The target is a DUF5655 domain-containing protein from Alphaproteobacteria: MWHSCGVYTIDDLVRKCGANVREAFAALSEAVMAAAADAVVVPQKTRAVFQIRTRFISVYPRKDHLLVGFILPERASNPRFVKIEGPITNVFIHYVRIAKASDVDRDAKAWIKASLPYGRQARLRPNG

The starting nanobody, numbered sequentially rather than by an antibody scheme, is: QVQLQESGGGLVQAGGSLRLSCAASGRTFIIGSTGWFRQAPGKEREFVAAIEFLLERTYDADSVKGRFAISRDNAKNTVYLQMNSLKPEDTAVYYCAAKKIYRLTTDPEEYNYWGQGTQVTVSS

This is the structural model for those sequences.
């Protein structure tokens, strides 16, 4: 059966990452799955996503860190947010650099928890 | 969902070698680590070896250390158990198991997906 799907791997995404960054990815994955046992990691061309019904956390591997996007319903303030994108109402992607396993801390776990509703909903339509 | 299928079991004389294969199918991209367990008649399932897929770190049970080696071929979605210097006490049904988390563990309850098993019999 011919499909274009299924060719991306986590191996390819993390090939250029240092060992500390790969350990950070493992720690992030464990924290996400501790918060939602039905979550899975899905490799795409340039990123991995954590997904339940839909995706709710994006991970862009770099040589010396992961660039991780957490979804919050509003713009939030924290010195670790390097970028915030708000493509639609109530969807604000907050990007954090995670370079080592200990960067998956209490704040990161709170951001994971806050992102979960976006992964459990079938489709959100903005009001208005 | 993930399906696992073991192969490569059989009858071998003591001192011989076998290579077991664990082929994964389905949503294989969700697997973070794979392990081998074994169960002899009347005994509890025991841990043999495990590999995690990010750093390819491995861990072997003391009873097989130096004789068995776990390895992985990601291109074929297959994990191998090379078994050398086999002893009659290695006789068992061997099971592969997989889980989403990368952390190595010897606890069978942490593994989400299991194969049906392959018989290994080592004669003296």
């Amino acid at each position: 059966m011919w499909h274009s799907c299924g060719v991306y791997t986590i191996d390819d995404l993390v090939r250029k990452c240092g060992a500390n960054v790969r350990e950070a990815f493992a720690a992030l994955s464990e924290a996400v799955m501790a918060a939602a046992a039905d979550a899975v990691v899905v490799p795409q061309k340039t990123r991995a996503v954590f997904q339940i019904r839909t995706r709710f956390i994006s991970v862009y591997p770099r040589k010396d860190h992961l660039l991780v996007g957490f979804i919050l319903p509003e713009r939030a303030s924290n010195p670790r947010f390097v970028k915030i994108e708000g493509p639609i109402t109530n969807v604000f992607i907050h990007y954090v650099r995670i370079a080592k396993a200990s960067d998956v801390d209490r704040d990161a776990k709170a951001w994971i928890k806050a992102s979960l509703p976006y992964g459990r909903q079938a489709r959100l339509r903005p009001n208005g | 969902q993930v399906q696992l299928q073991e192969s490569g079991g059989g009858l071998v004389q003591a001192g011989g070698s076998l290579r077991l294969s664990c082929a994964a199918s389905g949503r294989t991209f969700i697997i973070g680590s794979t392990g081998w367990f074994r169960q002899a008649p009347g005994k509890e399932r025991e841990f043999v070896a495990a590999i995690e897929f990010l750093l390819e770190r491995t861990y072997d049970a003391d009873s097989v250390k130096g004789r068995f080696a776990i390895s992985r071929d990601n291109a074929k979605n297959t994990v191998y158990l090379q078994m050398n210097s086999l002893k009659p006490e290695d006789t068992a049904v061997y099971y592969c198991a997989a889980k989403k988390i990368y952390r190595l563990t010897t606890d069978p309850e942490e593994y989400n997906y299991w194969g049906q098993g392959t018989q290994v019999t080592v004669s003296s």

All structures and binding outcomes here are computed predictions, not measurements.

In the binder's CDR3, Y102 rests against the target's F25, A26 and S29. Can Y102->H be regarded as beneficial for engaging the target?

Prediction: No, it is highly detrimental, and the starting design remains the parent sequence. The variant cannot be placed reliably on the target. The smaller, more polar histidine probably covers this largely nonpolar stretch of helix poorly.

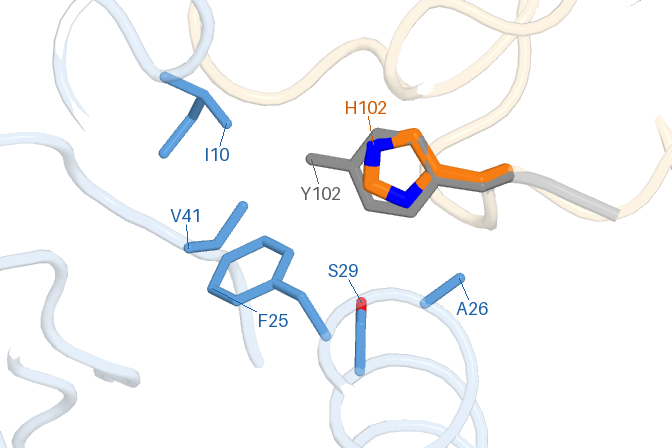
Y102->H is laid onto the parent's pose, with the old side chain gray, the new one orange and target residues I10, F25, A26, S29 and V41 blue. The close-ups each come from a single predicted structure, whose polar contacts are dashed; the description keeps to bonds found in a majority of the models.

The binder's R57, in CDR2, forms a salt bridge with target E23. Is the R57->K variant a poorer binder than the parent sequence?

Prediction: No, it is about equivalent, and R57 stays. Lysine makes the same salt bridge, suggesting that either positive side chain serves.

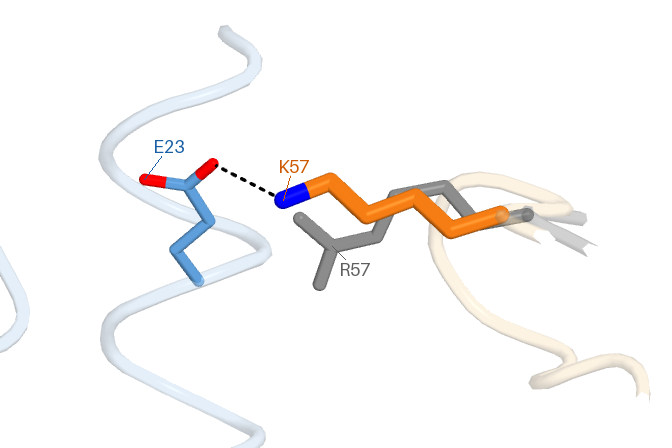
R57->K is shown with target E23.

In CDR2, L54 touches target R22, F25 and A26 and makes a backbone hydrogen bond to R22. Would the L54->M variant bind better or worse than the parent sequence?

Prediction: Better, and the mutation is carried forward. M54 keeps the hydrogen bond and the contacts with R22 and F25, while trading A26 for target V14. Its flexible, unbranched chain may reach further into this hydrophobic patch.

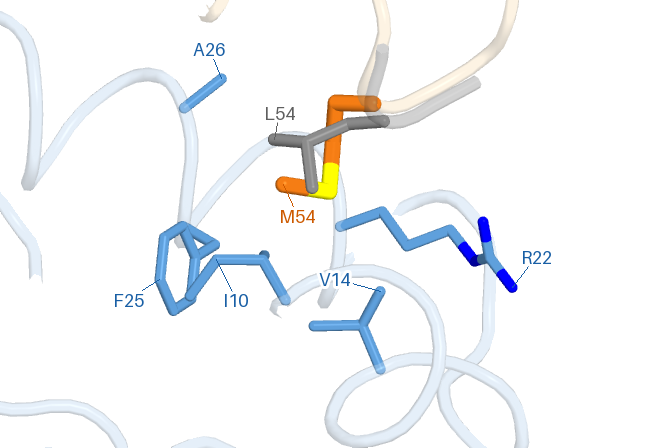
L54->M is shown among target I10, V14, R22, F25 and A26.

The neighboring binder residue, L55, lies against target A19, R22 and E23. Does L55->I benefit engagement of the target?

Prediction: No, it is strongly detrimental, so L55 stays. I55 still meets R22 and E23 but loses A19, although the binder's M54 picks up target A26. Isoleucine branches closer to the backbone and probably fits this helical surface less well, despite similar hydrophobicity.

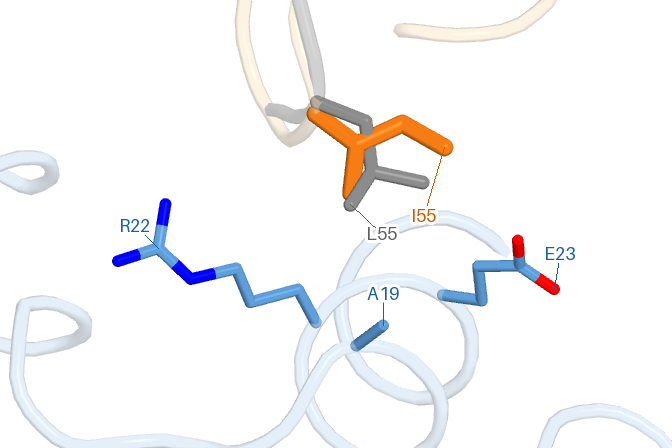
L55->I appears beside target A19, R22 and E23.

K99, in CDR3, has no lasting contact with the target. Is the K99->R variant a poorer binder than the parent sequence?

Prediction: No, it is a better binder, and it becomes the parent sequence. R99 makes no lasting contact either, so the interface contacts do not explain the gain.

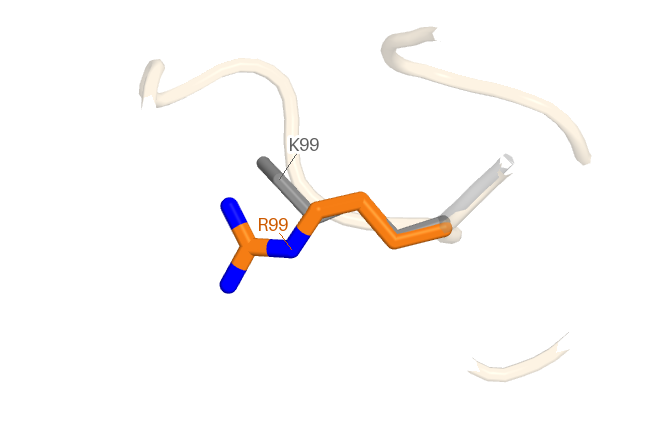
K99->R is shown with no target residue near enough to draw.

The binder's Y102 lies along target F25, A26 and S29. Would the Y102->F variant, lacking only the hydroxyl, bind better or worse than the parent sequence?

Prediction: Worse, and tyrosine is retained. The binder shifts, and F102 touches A26 and S29 but no longer F25. The hydroxyl may help seat the ring, though no hydrogen bond from it to the target is evident.

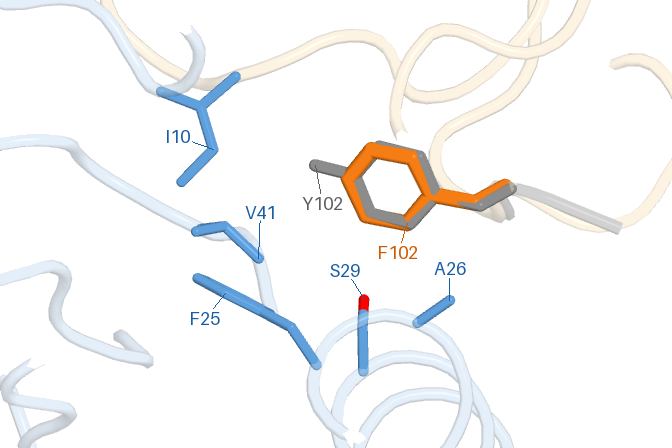
Y102->F is shown with target I10, F25, A26, S29 and V41.

In CDR1, F29 sits against V42 and P43 on a target strand. Can F29->Y be considered beneficial for binding?

Prediction: Yes, it is beneficial, and Y29 joins the parent sequence. The ring keeps both contacts, while the binder's R103 gains a salt bridge to target E23 and a contact with A26. The benefit may therefore be indirect, arising from a subtle adjustment across the interface.

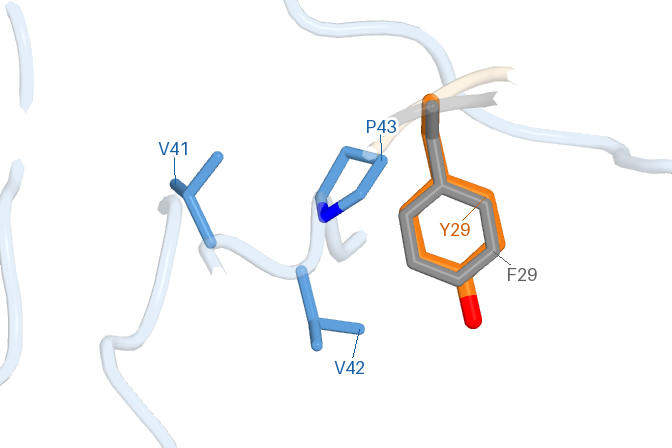
F29->Y appears beside target V41, V42 and P43.

R57->E reverses the charge of the CDR2 residue that pairs with target E23. Is this variant a poorer binder than the parent sequence?

Prediction: Yes, a poorer binder, and it is set aside. E57 has no stable target partner, and the binder's K100 also loses its contact with target M33. Since lysine is tolerated here, the likely requirement is a positive charge facing E23.

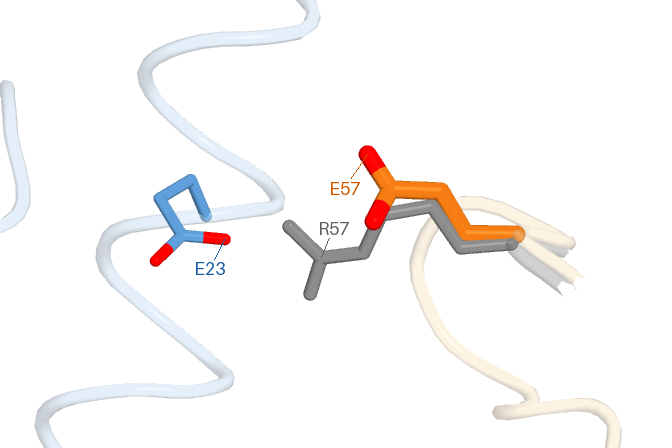
R57->E is shown with target E23.

In the current parent sequence, M54 touches target V14, R22, F25 and also A26, with a backbone hydrogen bond to R22. Would the reversion M54->L bind better or worse?

Prediction: Worse, so M54 stays. Leucine preserves the hydrogen bond and the contacts with F25 and A26, but no longer nestles against V14 or R22. This supports the idea that methionine's reach matters.

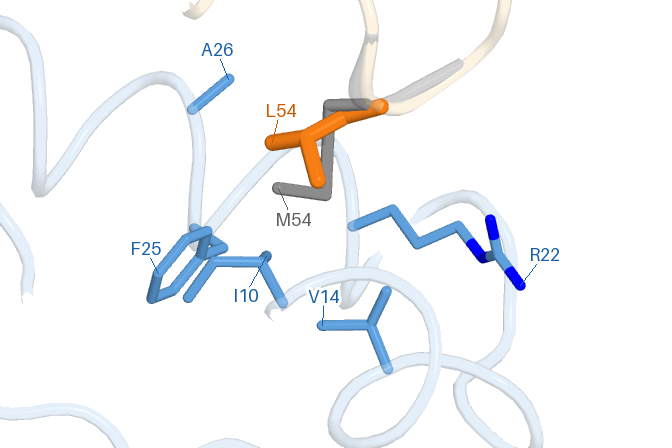
M54->L is shown among target I10, V14, R22, F25 and A26.

The ring of Y29 in CDR1 covers target V42 and P43. Is Y29->M beneficial for engaging the target?

Prediction: No, it is highly detrimental, and Y29 is kept. The binder moves, leaving M29 on target V40 and taking binder I30 from V40 to target I10, V41 and P43. The binder's M54 and I101 lose target A26 and M33, respectively. An aromatic ring at position 29 seems to hold the interface in register.

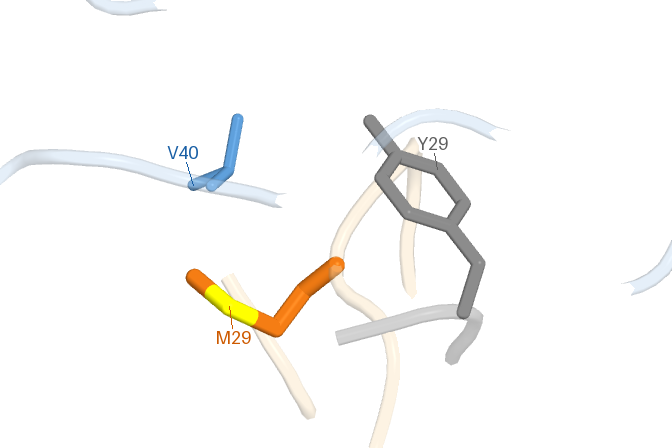
Y29->M is shown near target V40, with the old binder laid onto the new pose.

In CDR2, M54 spans target V14, R22, F25 and A26. Does M54->I make a poorer binder than the parent sequence?

Prediction: Yes, a poorer one, and methionine remains. I54 keeps V14, R22, F25 and the backbone hydrogen bond, but misses A26. Reaching V14 is apparently not enough, and an unbranched chain may adapt to the patch better than either branched one.

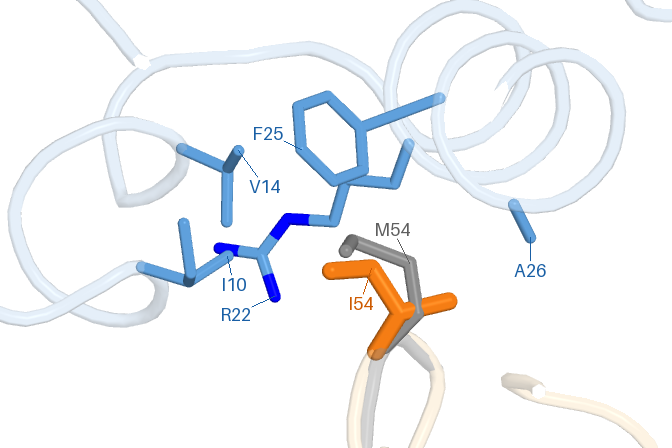
M54->I appears with target I10, V14, R22, F25 and A26.

Y102->L puts an aliphatic side chain where the CDR3 ring meets target F25, A26 and S29. Would this variant bind better or worse than the parent sequence?

Prediction: Far worse, and it is dropped. No dependable binding arrangement emerges. Taken with histidine and phenylalanine, this suggests that the site favors tyrosine's full size and shape over mere hydrophobicity or aromaticity.

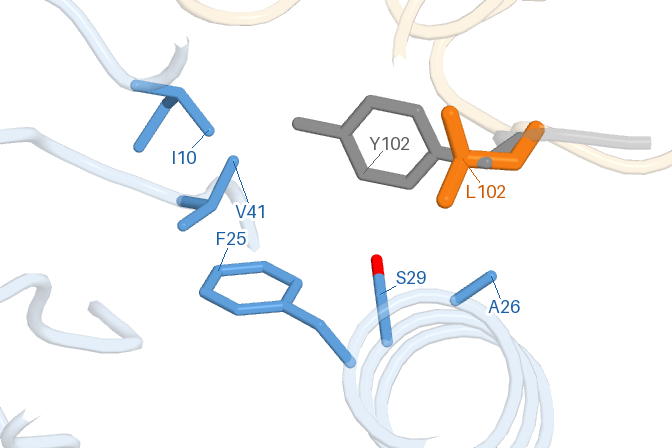
Y102->L is laid onto the parent's pose beside target I10, F25, A26, S29 and V41.

R103, in CDR3, forms salt bridges with target E23 and E30 and leans on A26 and E30. Can R103->E be regarded as beneficial?

Prediction: No, it is severely detrimental, so R103 stays. Both salt bridges vanish, and E103 lies close to the negative charge of E30. Repulsion probably replaces attraction along this acidic helix face.

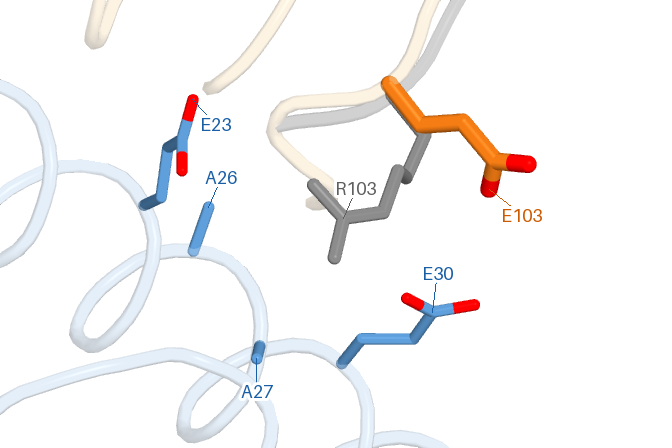
R103->E is shown with target E23, A26, A27 and E30.

The binder's G26, in CDR1, makes no persistent contact with the target. Is the G26->L variant a poorer binder than the parent sequence?

Prediction: No, it is roughly equivalent, and glycine is retained. L26 finds no persistent partner either, so the added bulk probably lies outside the interface.

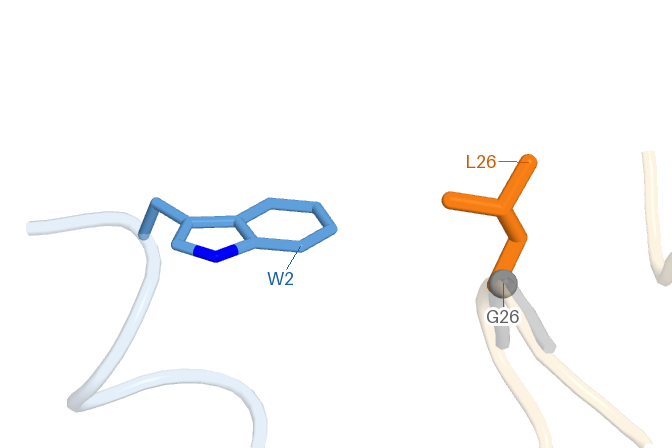
G26->L is shown with target W2.

In CDR3, I101 presses against target E30 and M33. Would the I101->D variant bind better or worse than the parent sequence?

Prediction: Far worse, and I101 stays. D101 holds neither contact, and the binder's R103 loses its bridge to target E23 and its contact with A26. A short, charged side chain is likely a poor partner for nonpolar M33 and may be repelled by E30.

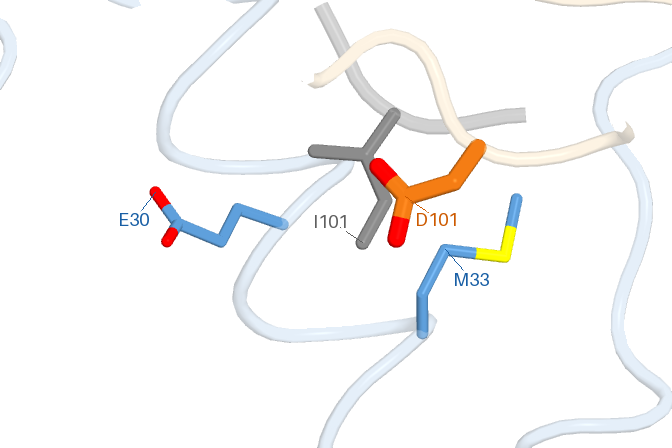
I101->D appears beside target E30 and M33.

The best design overall combines F29->Y, L54->M and K99->R, and is predicted to bind far better than the starting nanobody: QVQLQESGGGLVQAGGSLRLSCAASGRTYIIGSTGWFRQAPGKEREFVAAIEFMLERTYDADSVKGRFAISRDNAKNTVYLQMNSLKPEDTAVYYCAARKIYRLTTDPEEYNYWGQGTQVTVSS

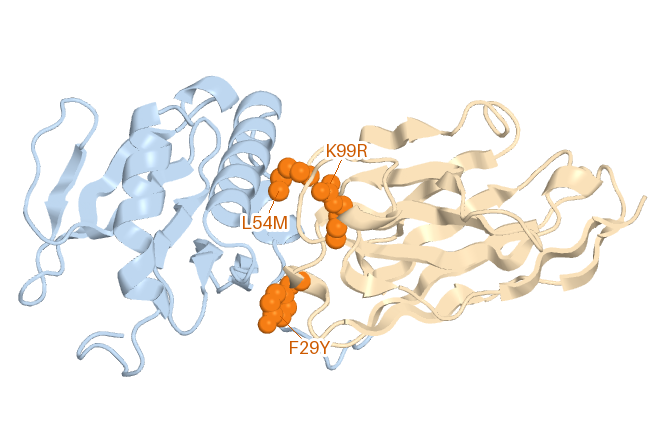
The final complex shows the target in pale blue and the binder in pale orange, with the mutated side chains Y29, M54 and R99 as orange spheres.

Against this target, the predictions favor closely fitted, largely nonpolar side chains flanked by positive charges. Binder position 29 calls for an aromatic ring, preferably tyrosine, over target V42 and P43. Along the target helix from A19 to M33, the preferred binder residues are methionine at 54, leucine at 55, isoleucine at 101 and tyrosine at 102. The target's E23 and E30 are best met by arginine at binder position 103, with arginine or lysine at 57 also facing E23. Arginine is favored at 99 for reasons the contacts leave open. The binder's I30, R72, N74 and K100 also touch the target in the model, but their preferences are untested.

The predictions argue against acidic residues at binder positions 57, 101 and 103, and against removing the rings at 29 and 102. Even conservative mutations at 54, 55 and 102 are expected to weaken binding, probably because these sites depend on side-chain shape as well as chemistry.